Side-chain substitutions in a nanobody modelled against a helix-turn-helix protein

The nanobody covers a mixed surface on a DNA-binding helix-turn-helix protein from Aneurinibacillus aneurinilyticus. Helices supply a leucine-rich patch, flanked by a loop of mostly small residues and by a glutamate-rich C-terminal tail.

Target sequence: MIPLIGKRIRGLRERKNWSQKELESRSGVPQTTISRLENDNSKNGASLNHLQKLADAFGITLNQLLEDEEEPKIA

Starting nanobody: EVQLVESGGGLVQPGGSLRLSCAASGRMDYVTSVGWYRQAPGKGRELVAGIRVLRGTTGYADSVKGRFTISRDNAKNTLYLQMNSLRPEDTAVYYCAFSGYDVYDGYVYRAPYWGQGTLVTVSS

Modelled complex:
């Protein structure tokens, strides 16, 4: 489950042309945490505080950050 | 924790109609999508129709487009699937699913919930 949010975070970051270090600067979330969230296949939960800070940096709501990137097929 | 109960399945002739219901009880902190899946004997579970809750958009598998309609009654916390022009290949166990996240002790966990399924049989 964490891999899905990691892909979301990476996608949002890359669309803004931000490095993980740039995202750390904008969000206050440590780069090591960002790297773990983006690349870790761990089943551990993610800190709500960190997710909120990332959403704020991206200019979206937490609900928008948590939304799945993969959708059912839409005609 | 959310509990999902499907109903409305049964035996119907080709060309007939059924309406499936999925009653949800309990609580989930963040619901991101809700949907109907189906599994025919000897096959994998496939998405039939879904709603992305925040955006309000719907999606359908190509095989059911134009025949099935997903809808949601938020006041009753109930998800519906109206199935028209049914065909033998629609025979399957139909499952509803709510996807989202729950929060425990400051941490966010993905929490998909599934119903037990309701059988739909389309046969002469």
């Amino acid at each position: 489950m964490i891999p899905l949010i990691g892909k979301r975070i990476r996608g949002l970051r890359e669309r803004k042309n931000w490095s993980q270090k740039e995202l750390e600067s904008r969000s206050g979330v440590p780069q090591t945490t960002i790297s773990r969230l983006e690349n870790d296949n761990s089943k551990n939960g993610a800190s709500l505080n960190h997710l909120q800070k990332l959403a704020d940096a991206f200019g979206i709501t937490l609900n928008q950050l948590l939304e799945d990137e993969e959708e059912p097929k839409i005609a | 924790e959310v509990q999902l109960v499907e109903s409305g399945g049964g035996l119907v002739q080709p060309g007939g109609s059924l309406r499936l219901s999925c009653a949800a009880s309990g609580r989930m902190d963040y619901v991101t999508s809700v949907g109907w899946y189906r599994q025919a004997p000897g096959k994998g579970r496939e998405l039939v129709a879904g709603i992305r809750v925040l955006r309000g958009t719907t999606g359908y598998a190509d095989s059911v487009k134009g025949r099935f309609t997903i809808s949601r009654d938020n006041a009753k916390n109930t998800l519906y699937l109206q199935m028209n022009s049914l065909r033998p290949e629609d025979t399957a166990v139909y499952y509803c699913a709510f996807s989202g996240y729950d929060v425990y002790d400051g941490y966010v966990y993905r929490a998909p919930y599934w119903g037990q399924g309701t059988l739909v049989t389309v046969s002469s």

Residues are numbered sequentially along each chain, without an antibody numbering scheme. At the outset, the binder's CDR1 lies against target N63, L66 and E67, while CDR2 meets the same helix end and the tail beyond it. CDR3 follows the target loop from N44 to S47 and reaches L48, L51 and the N-terminus. All structures and binding outcomes here are computed estimates, and none has been measured. Each trial alters the working design, meaning the best so far, and is judged against it.

The first trial, R55->E in CDR2, is predicted to be harmful. The arginine forms a salt bridge with target E67, though it also lies near the like-charged target R8. With glutamate, the complex cannot be modelled reliably. Placing a negative charge beside the acidic tail probably costs more than relieving the repulsion from R8 returns.

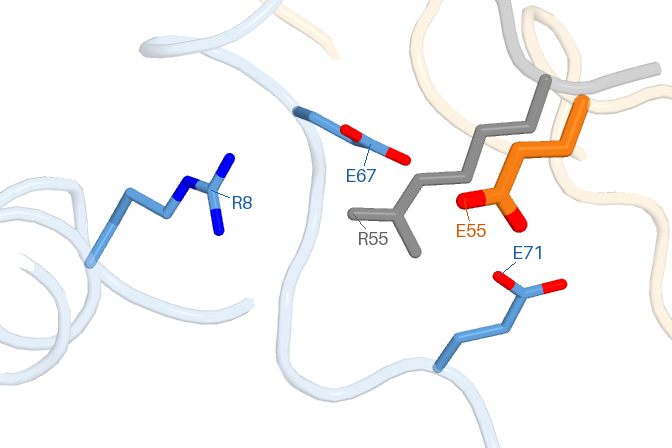
R55->E near target R8, E67 and E71, with the old side chain gray, the new one orange and target residues blue. Here and below, any dashes link polar atoms that lie close in one sampled model; only those that persist from model to model count as bonds in the text.

Pairing G59->L in CDR2 with G106->F in CDR3 is predicted to be deleterious. Binder G59 grazes target I74, and G106 makes a backbone-to-backbone hydrogen bond with target L48. The variant has no dependable binding arrangement. Added bulk may crowd either site, but the two effects cannot be separated.

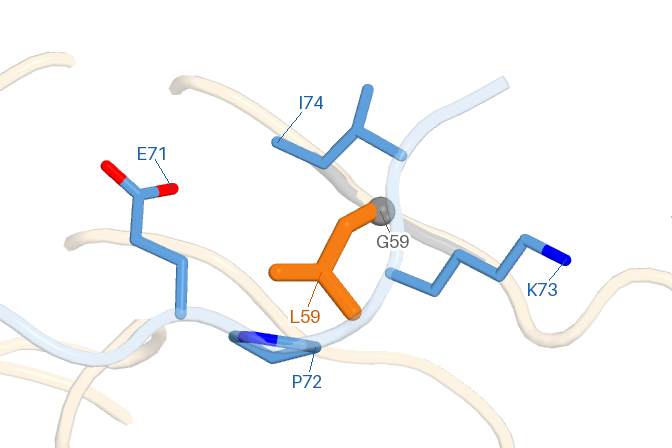
G59->L, superimposed on the earlier design's pose, near target E71, P72, K73 and I74.

V108->M in CDR3 is predicted to be neutral. Methionine preserves valine's backbone hydrogen bond with target A46 and its packing against L48 and L51, and extends to L66. Meanwhile, binder Y30 loses target N63 and binder T32 loses target E67, perhaps cancelling the gain. Valine stays.

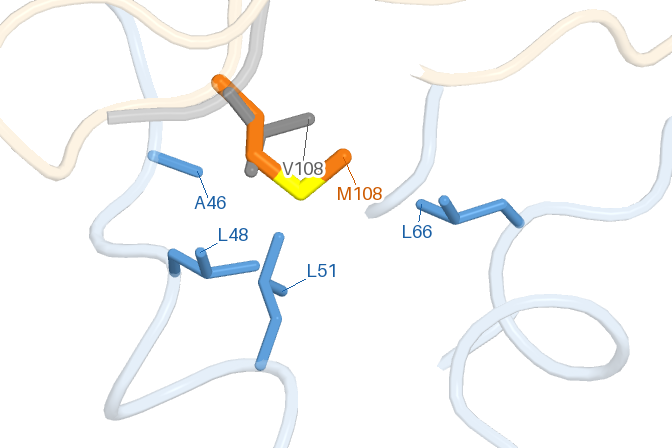
V108->M among target A46, L48, L51 and L66.

Together, G50->N in CDR2 and R110->M in CDR3 are predicted to be harmless, though no improvement. The asparagine brushes target E70 and P72, and the methionine rests on target P3 where arginine met M1 and L4. Binder R52 and D62 gain contacts with the tail, but binder Y30 leaves target N63 and L66. The exchange appears even, and neither substitution is kept.

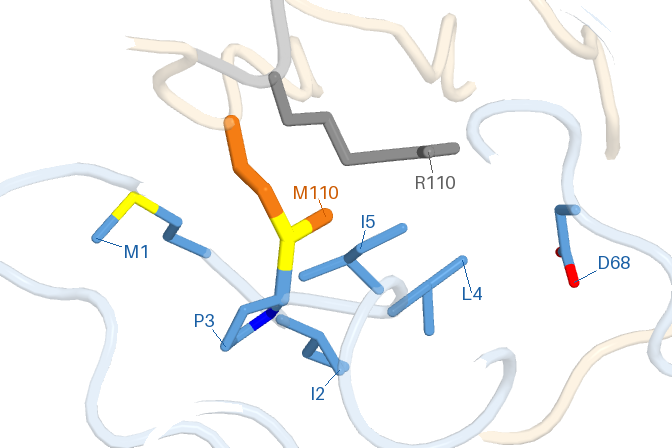
R110->M beside target residues M1 to I5 and D68.

The CDR1 pair Y30->F and T32->I is predicted to be beneficial. Phenylalanine keeps the tyrosine's contacts with target N63 and L66 and adds L62, while isoleucine lies against L66 and E67 as threonine did. Each substitution removes a hydroxyl beside the leucine patch, which plausibly makes burial easier, although neither can be credited alone. Both enter the working design, despite binder R110 losing target M1 and L4.

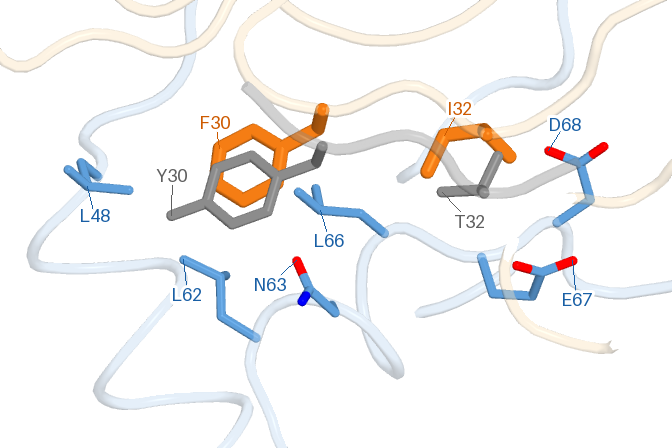
Y30->F and T32->I with target L48, L62, N63, L66, E67 and D68.

In CDR3, Y107->S with Y109->F is predicted to be harmful. Binder Y107 spans target G45, A46 and S47, and Y109 covers N44 and G45. Their replacements each reach only G45, and binder R110 loses target I2. Broad tyrosine side chains seem well suited to covering this loop, where small residues leave the backbone exposed.

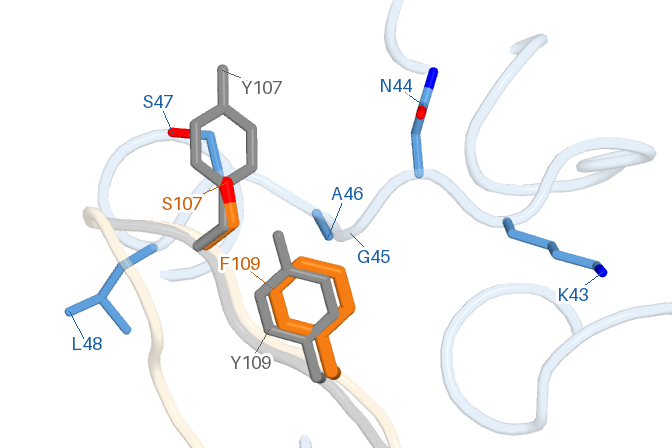
Y107->S and Y109->F along target residues K43 to L48.

P112->T, late in CDR3, is predicted to be helpful. Neither proline nor threonine touches the target consistently, and the only difference in contacts is that binder R110 leaves target I2. This does not explain the gain, which might come from a less constrained CDR3 backbone. T112 is carried forward.

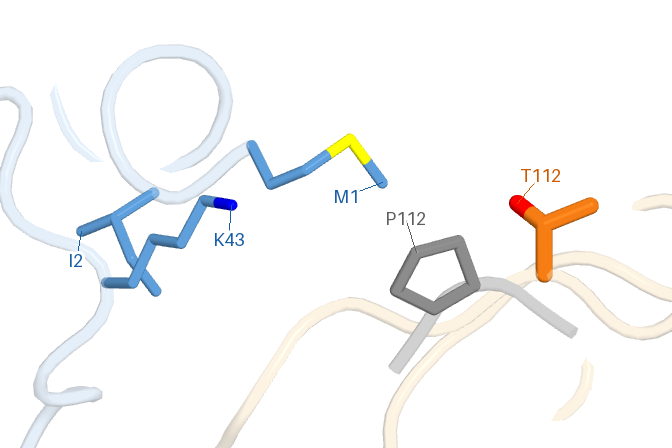
P112->T with target M1, I2 and K43.

Combining L54->F in CDR2 with Y107->P in CDR3 is predicted to be strongly deleterious. The leucine sits against target N63, Q64 and E67, and the tyrosine against G45 to S47. No reliable complex emerges for the variant. Proline removes the aromatic surface and could distort the backbone between the hydrogen-bonding binder residues G106 and V108, but the phenylalanine may share the blame.

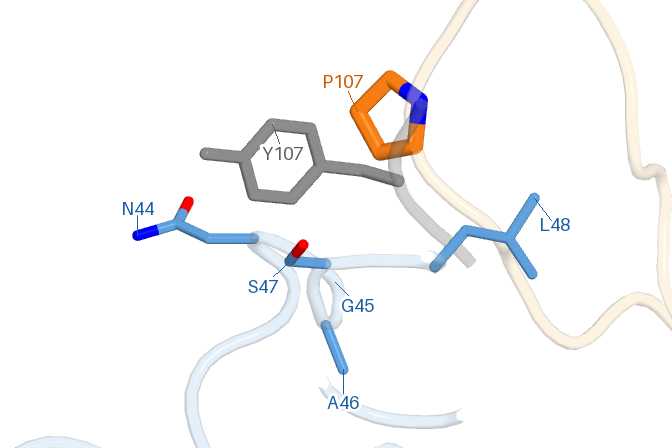
Y107->P, superimposed on the earlier design's pose, beside target residues N44 to L48.

F30->L in CDR1 with L54->Y in CDR2 is predicted to be very harmful. Leucine at binder position 30 loses target L62 and only skims N63 and L66. Tyrosine at 54 loses Q64 and only skims N63 and E67. Binder R52 gains backbone hydrogen bonds to target E69 and E70, which apparently cannot make up for the looser fit around the helix.

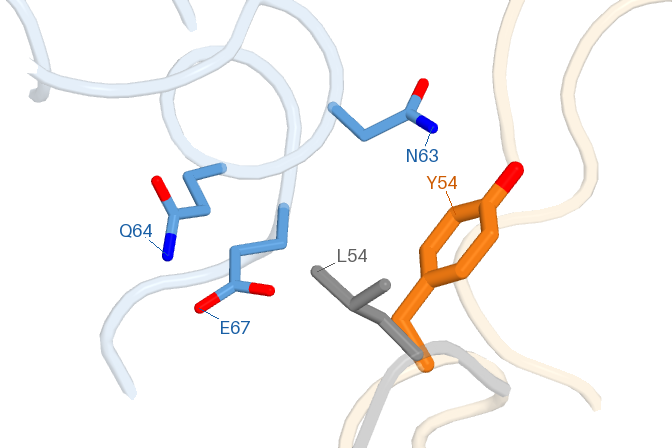
L54->Y beside target N63, Q64 and E67.

At the same positions, F30->V with L54->F is also predicted to be highly deleterious. Of the former target partners, valine retains only L66 and phenylalanine only N63, although binder R110 regains target I2. The pattern suggests that position 30 needs the reach of an aromatic ring, whereas 54 fits leucine better than a ring. Neither inference rests on a lone substitution.

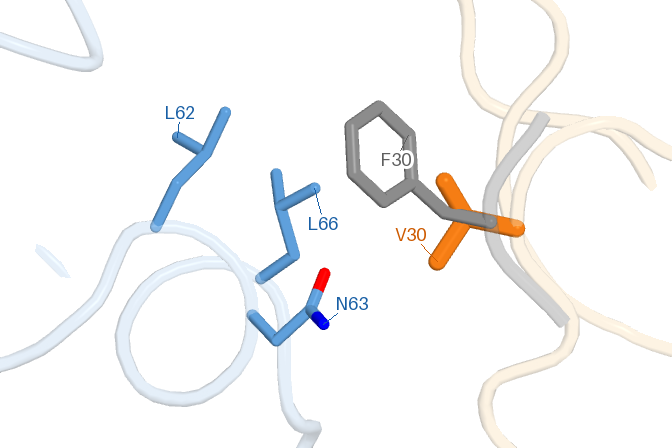
F30->V beside target L62, N63 and L66.

I32->A in CDR1 together with Y101->F in CDR3 is predicted to be harmful. Alanine scarcely reaches target L66 and E67, against which isoleucine fits closely, while the ring at binder position 101 stays on L66. Binder R52 picks up contacts with target E69 and E70. Lost packing at 32 is the likelier cause, though the missing tyrosine hydroxyl may matter too.

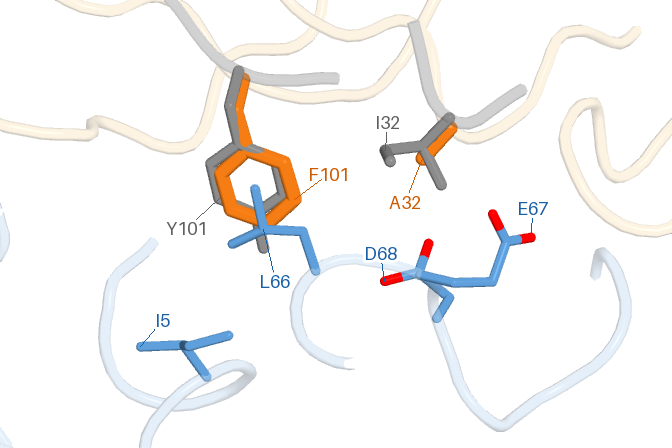
Y101->F and I32->A with target I5, L66, E67 and D68.

On its own, M28->D in CDR1 is predicted to be severely deleterious. Neither side chain makes lasting contact with the target, and the loss of target Q64 by binder L54 hardly accounts for so large an effect. Methionine may support the shape of CDR1, or added negative charge may be unwelcome near an acidic target.

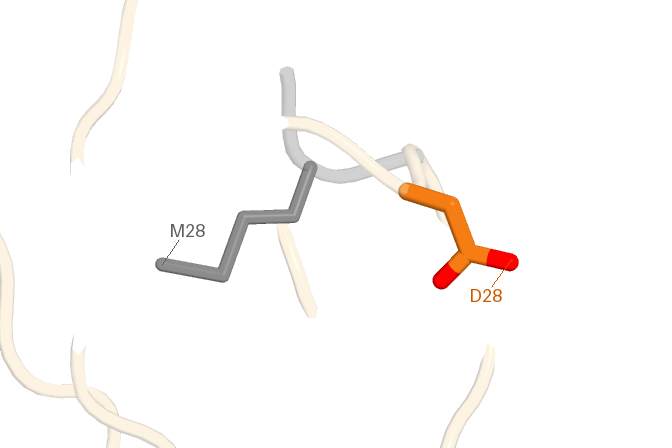
M28->D, with no target residue close enough to be drawn.

When M28->D is accompanied by V31->P, also in CDR1, the result is predicted to be harmful, though less drastically. Both positions stay clear of the target before and after, so contacts offer no explanation. Proline might partly offset the aspartate by stiffening the loop, but the working design keeps M28 and V31.

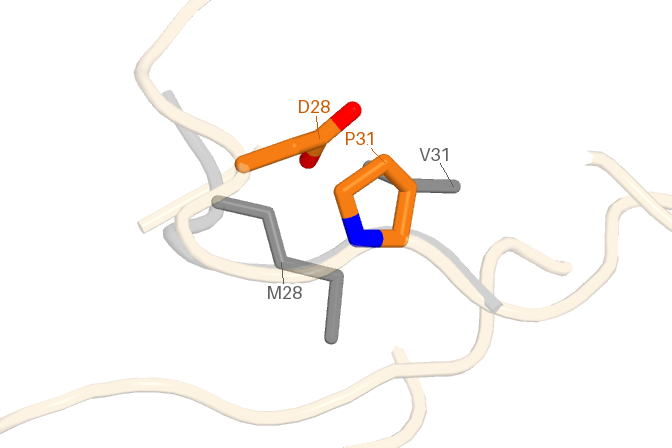
V31->P and M28->D, with no target residue near enough to show.

Replacing arginines through R52->I in CDR2 and R110->Y in CDR3 is predicted to be deleterious. Binder R52 forms salt bridges with target E67 and E71 and a hydrogen bond to the D68 backbone, while R110 now pairs with the charge of D68. Isoleucine merely grazes target E67 and E69, and tyrosine settles on P3. Lost charge pairing is the probable cause, and since an earlier pair containing R110->M was tolerated, R52 may matter more.

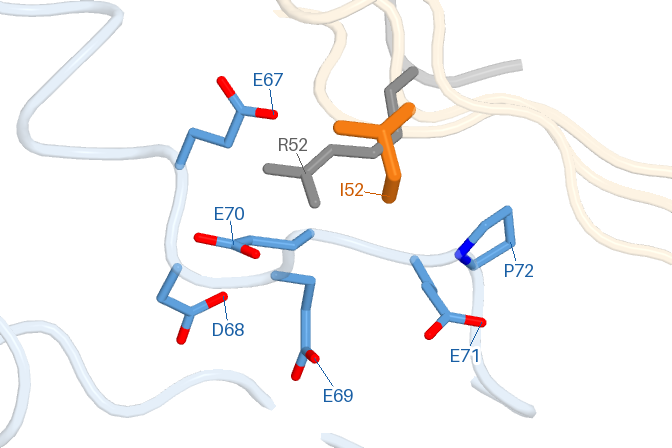
R52->I beside target residues E67 to P72.

S33->T in CDR1 with S99->R in CDR3 is predicted to be beneficial. Neither serine engages the target steadily, whereas threonine meets target I74 and arginine forms salt bridges with E70 and E71. The binding arrangement adjusts, bringing in hydrogen bonds from binder framework residue Y37 to target E71 and from binder R52 to the target I74 backbone. The pair appears to secure the tail through both charge and nonpolar contact, and both substitutions are kept.

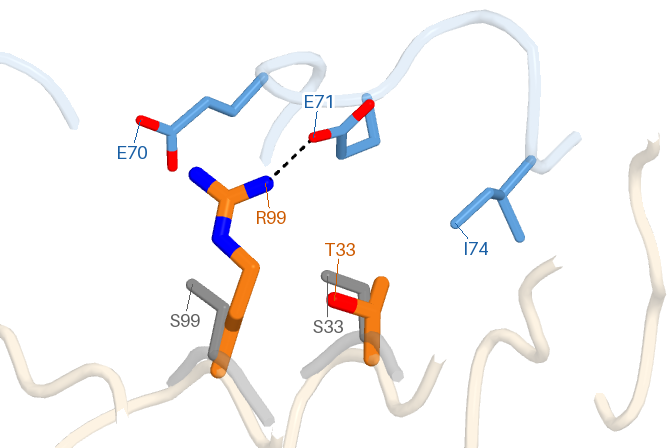
S99->R and S33->T with target E70, E71 and I74.

R55->H in CDR2 with D102->N in CDR3 is predicted to be harmful. By now binder R55 hydrogen-bonds to the backbone of target A75, whereas the shorter, largely uncharged histidine only brushes E67. Position 102 remains out of contact. Binder T33 loses target I74 and Y37 loses E71, although R52 gains packing against E71. As in the first trial, arginine at 55 seems to help hold the tail.

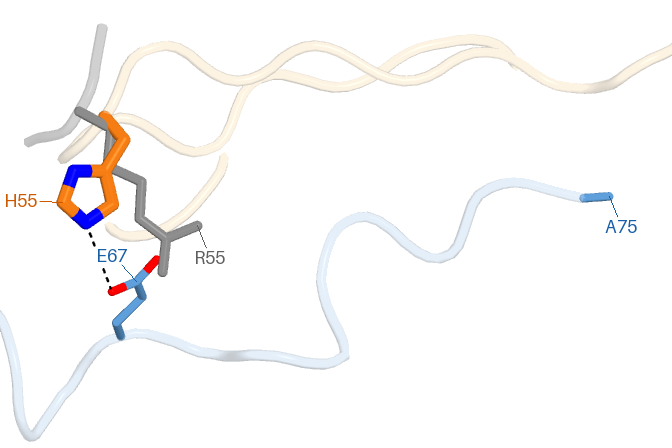
R55->H with target E67 and A75.

G50->H in CDR2 with G106->A in CDR3 is predicted to be deleterious. Alanine preserves the backbone hydrogen bond to target L48. Histidine hydrogen-bonds to target E71, where glycine only skimmed I74, but the complex rearranges. Binder R55 returns to its salt bridge with target E67, while T33 loses target I74 and Y37 loses E71. The histidine may displace a better arrangement of the tail, though a cost from alanine cannot be excluded.

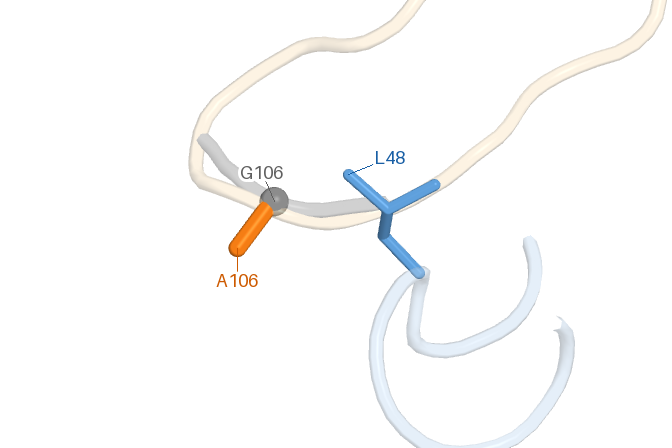
G106->A beside target L48.

The best design overall carries Y30->F, T32->I, S33->T, S99->R and P112->T. It is predicted to bind far better than the starting nanobody, and its interface is modelled with confidence.

Final nanobody: EVQLVESGGGLVQPGGSLRLSCAASGRMDFVITVGWYRQAPGKGRELVAGIRVLRGTTGYADSVKGRFTISRDNAKNTLYLQMNSLRPEDTAVYYCAFRGYDVYDGYVYRATYWGQGTLVTVSS

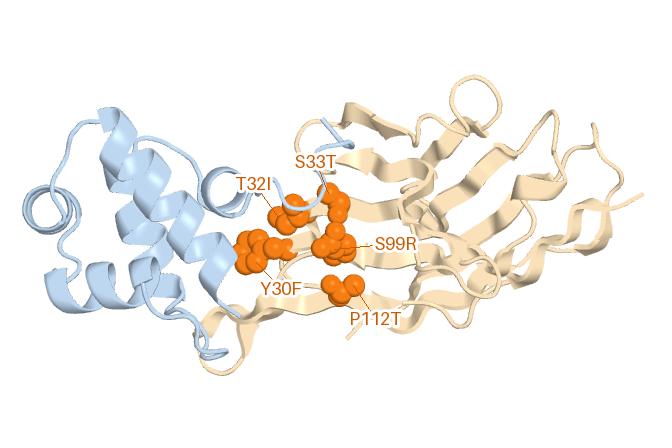
The whole final complex, with the target pale blue, the binder pale orange and side chains that differ from the start as orange spheres.

On the helical patch, the predictions favor close nonpolar packing. Binder F30 spreads over target L48, L62, N63 and L66, supported by I32 and Y101 at L66 and by L54 at N63 and Q64. Along the target loop, they favor tyrosines at binder positions 107 and 109, with G106 and V108 making backbone hydrogen bonds to target L48 and A46. Position 108 accepts valine or methionine against target L48 and L51.

At the acidic tail, the predictions favor arginine. Binder R52 pairs with target E67, R99 with E70 and E71, and the more replaceable R110 with D68 and E70, while R55 holds the A75 backbone. Binder Y37 hydrogen-bonds to target E71, and T33 and framework L47 enclose target I74. Away from direct contact, M28 and T112 are preferred for reasons that remain unclear.

The predictions argue against acidic residues at binder positions 28 and 55. With less certainty, because the substitutions came in pairs, they also disfavor smaller side chains at 30, 32 and 107, rings at 54, a nonpolar residue at 52, histidine at 50 and added bulk at 59 or 106.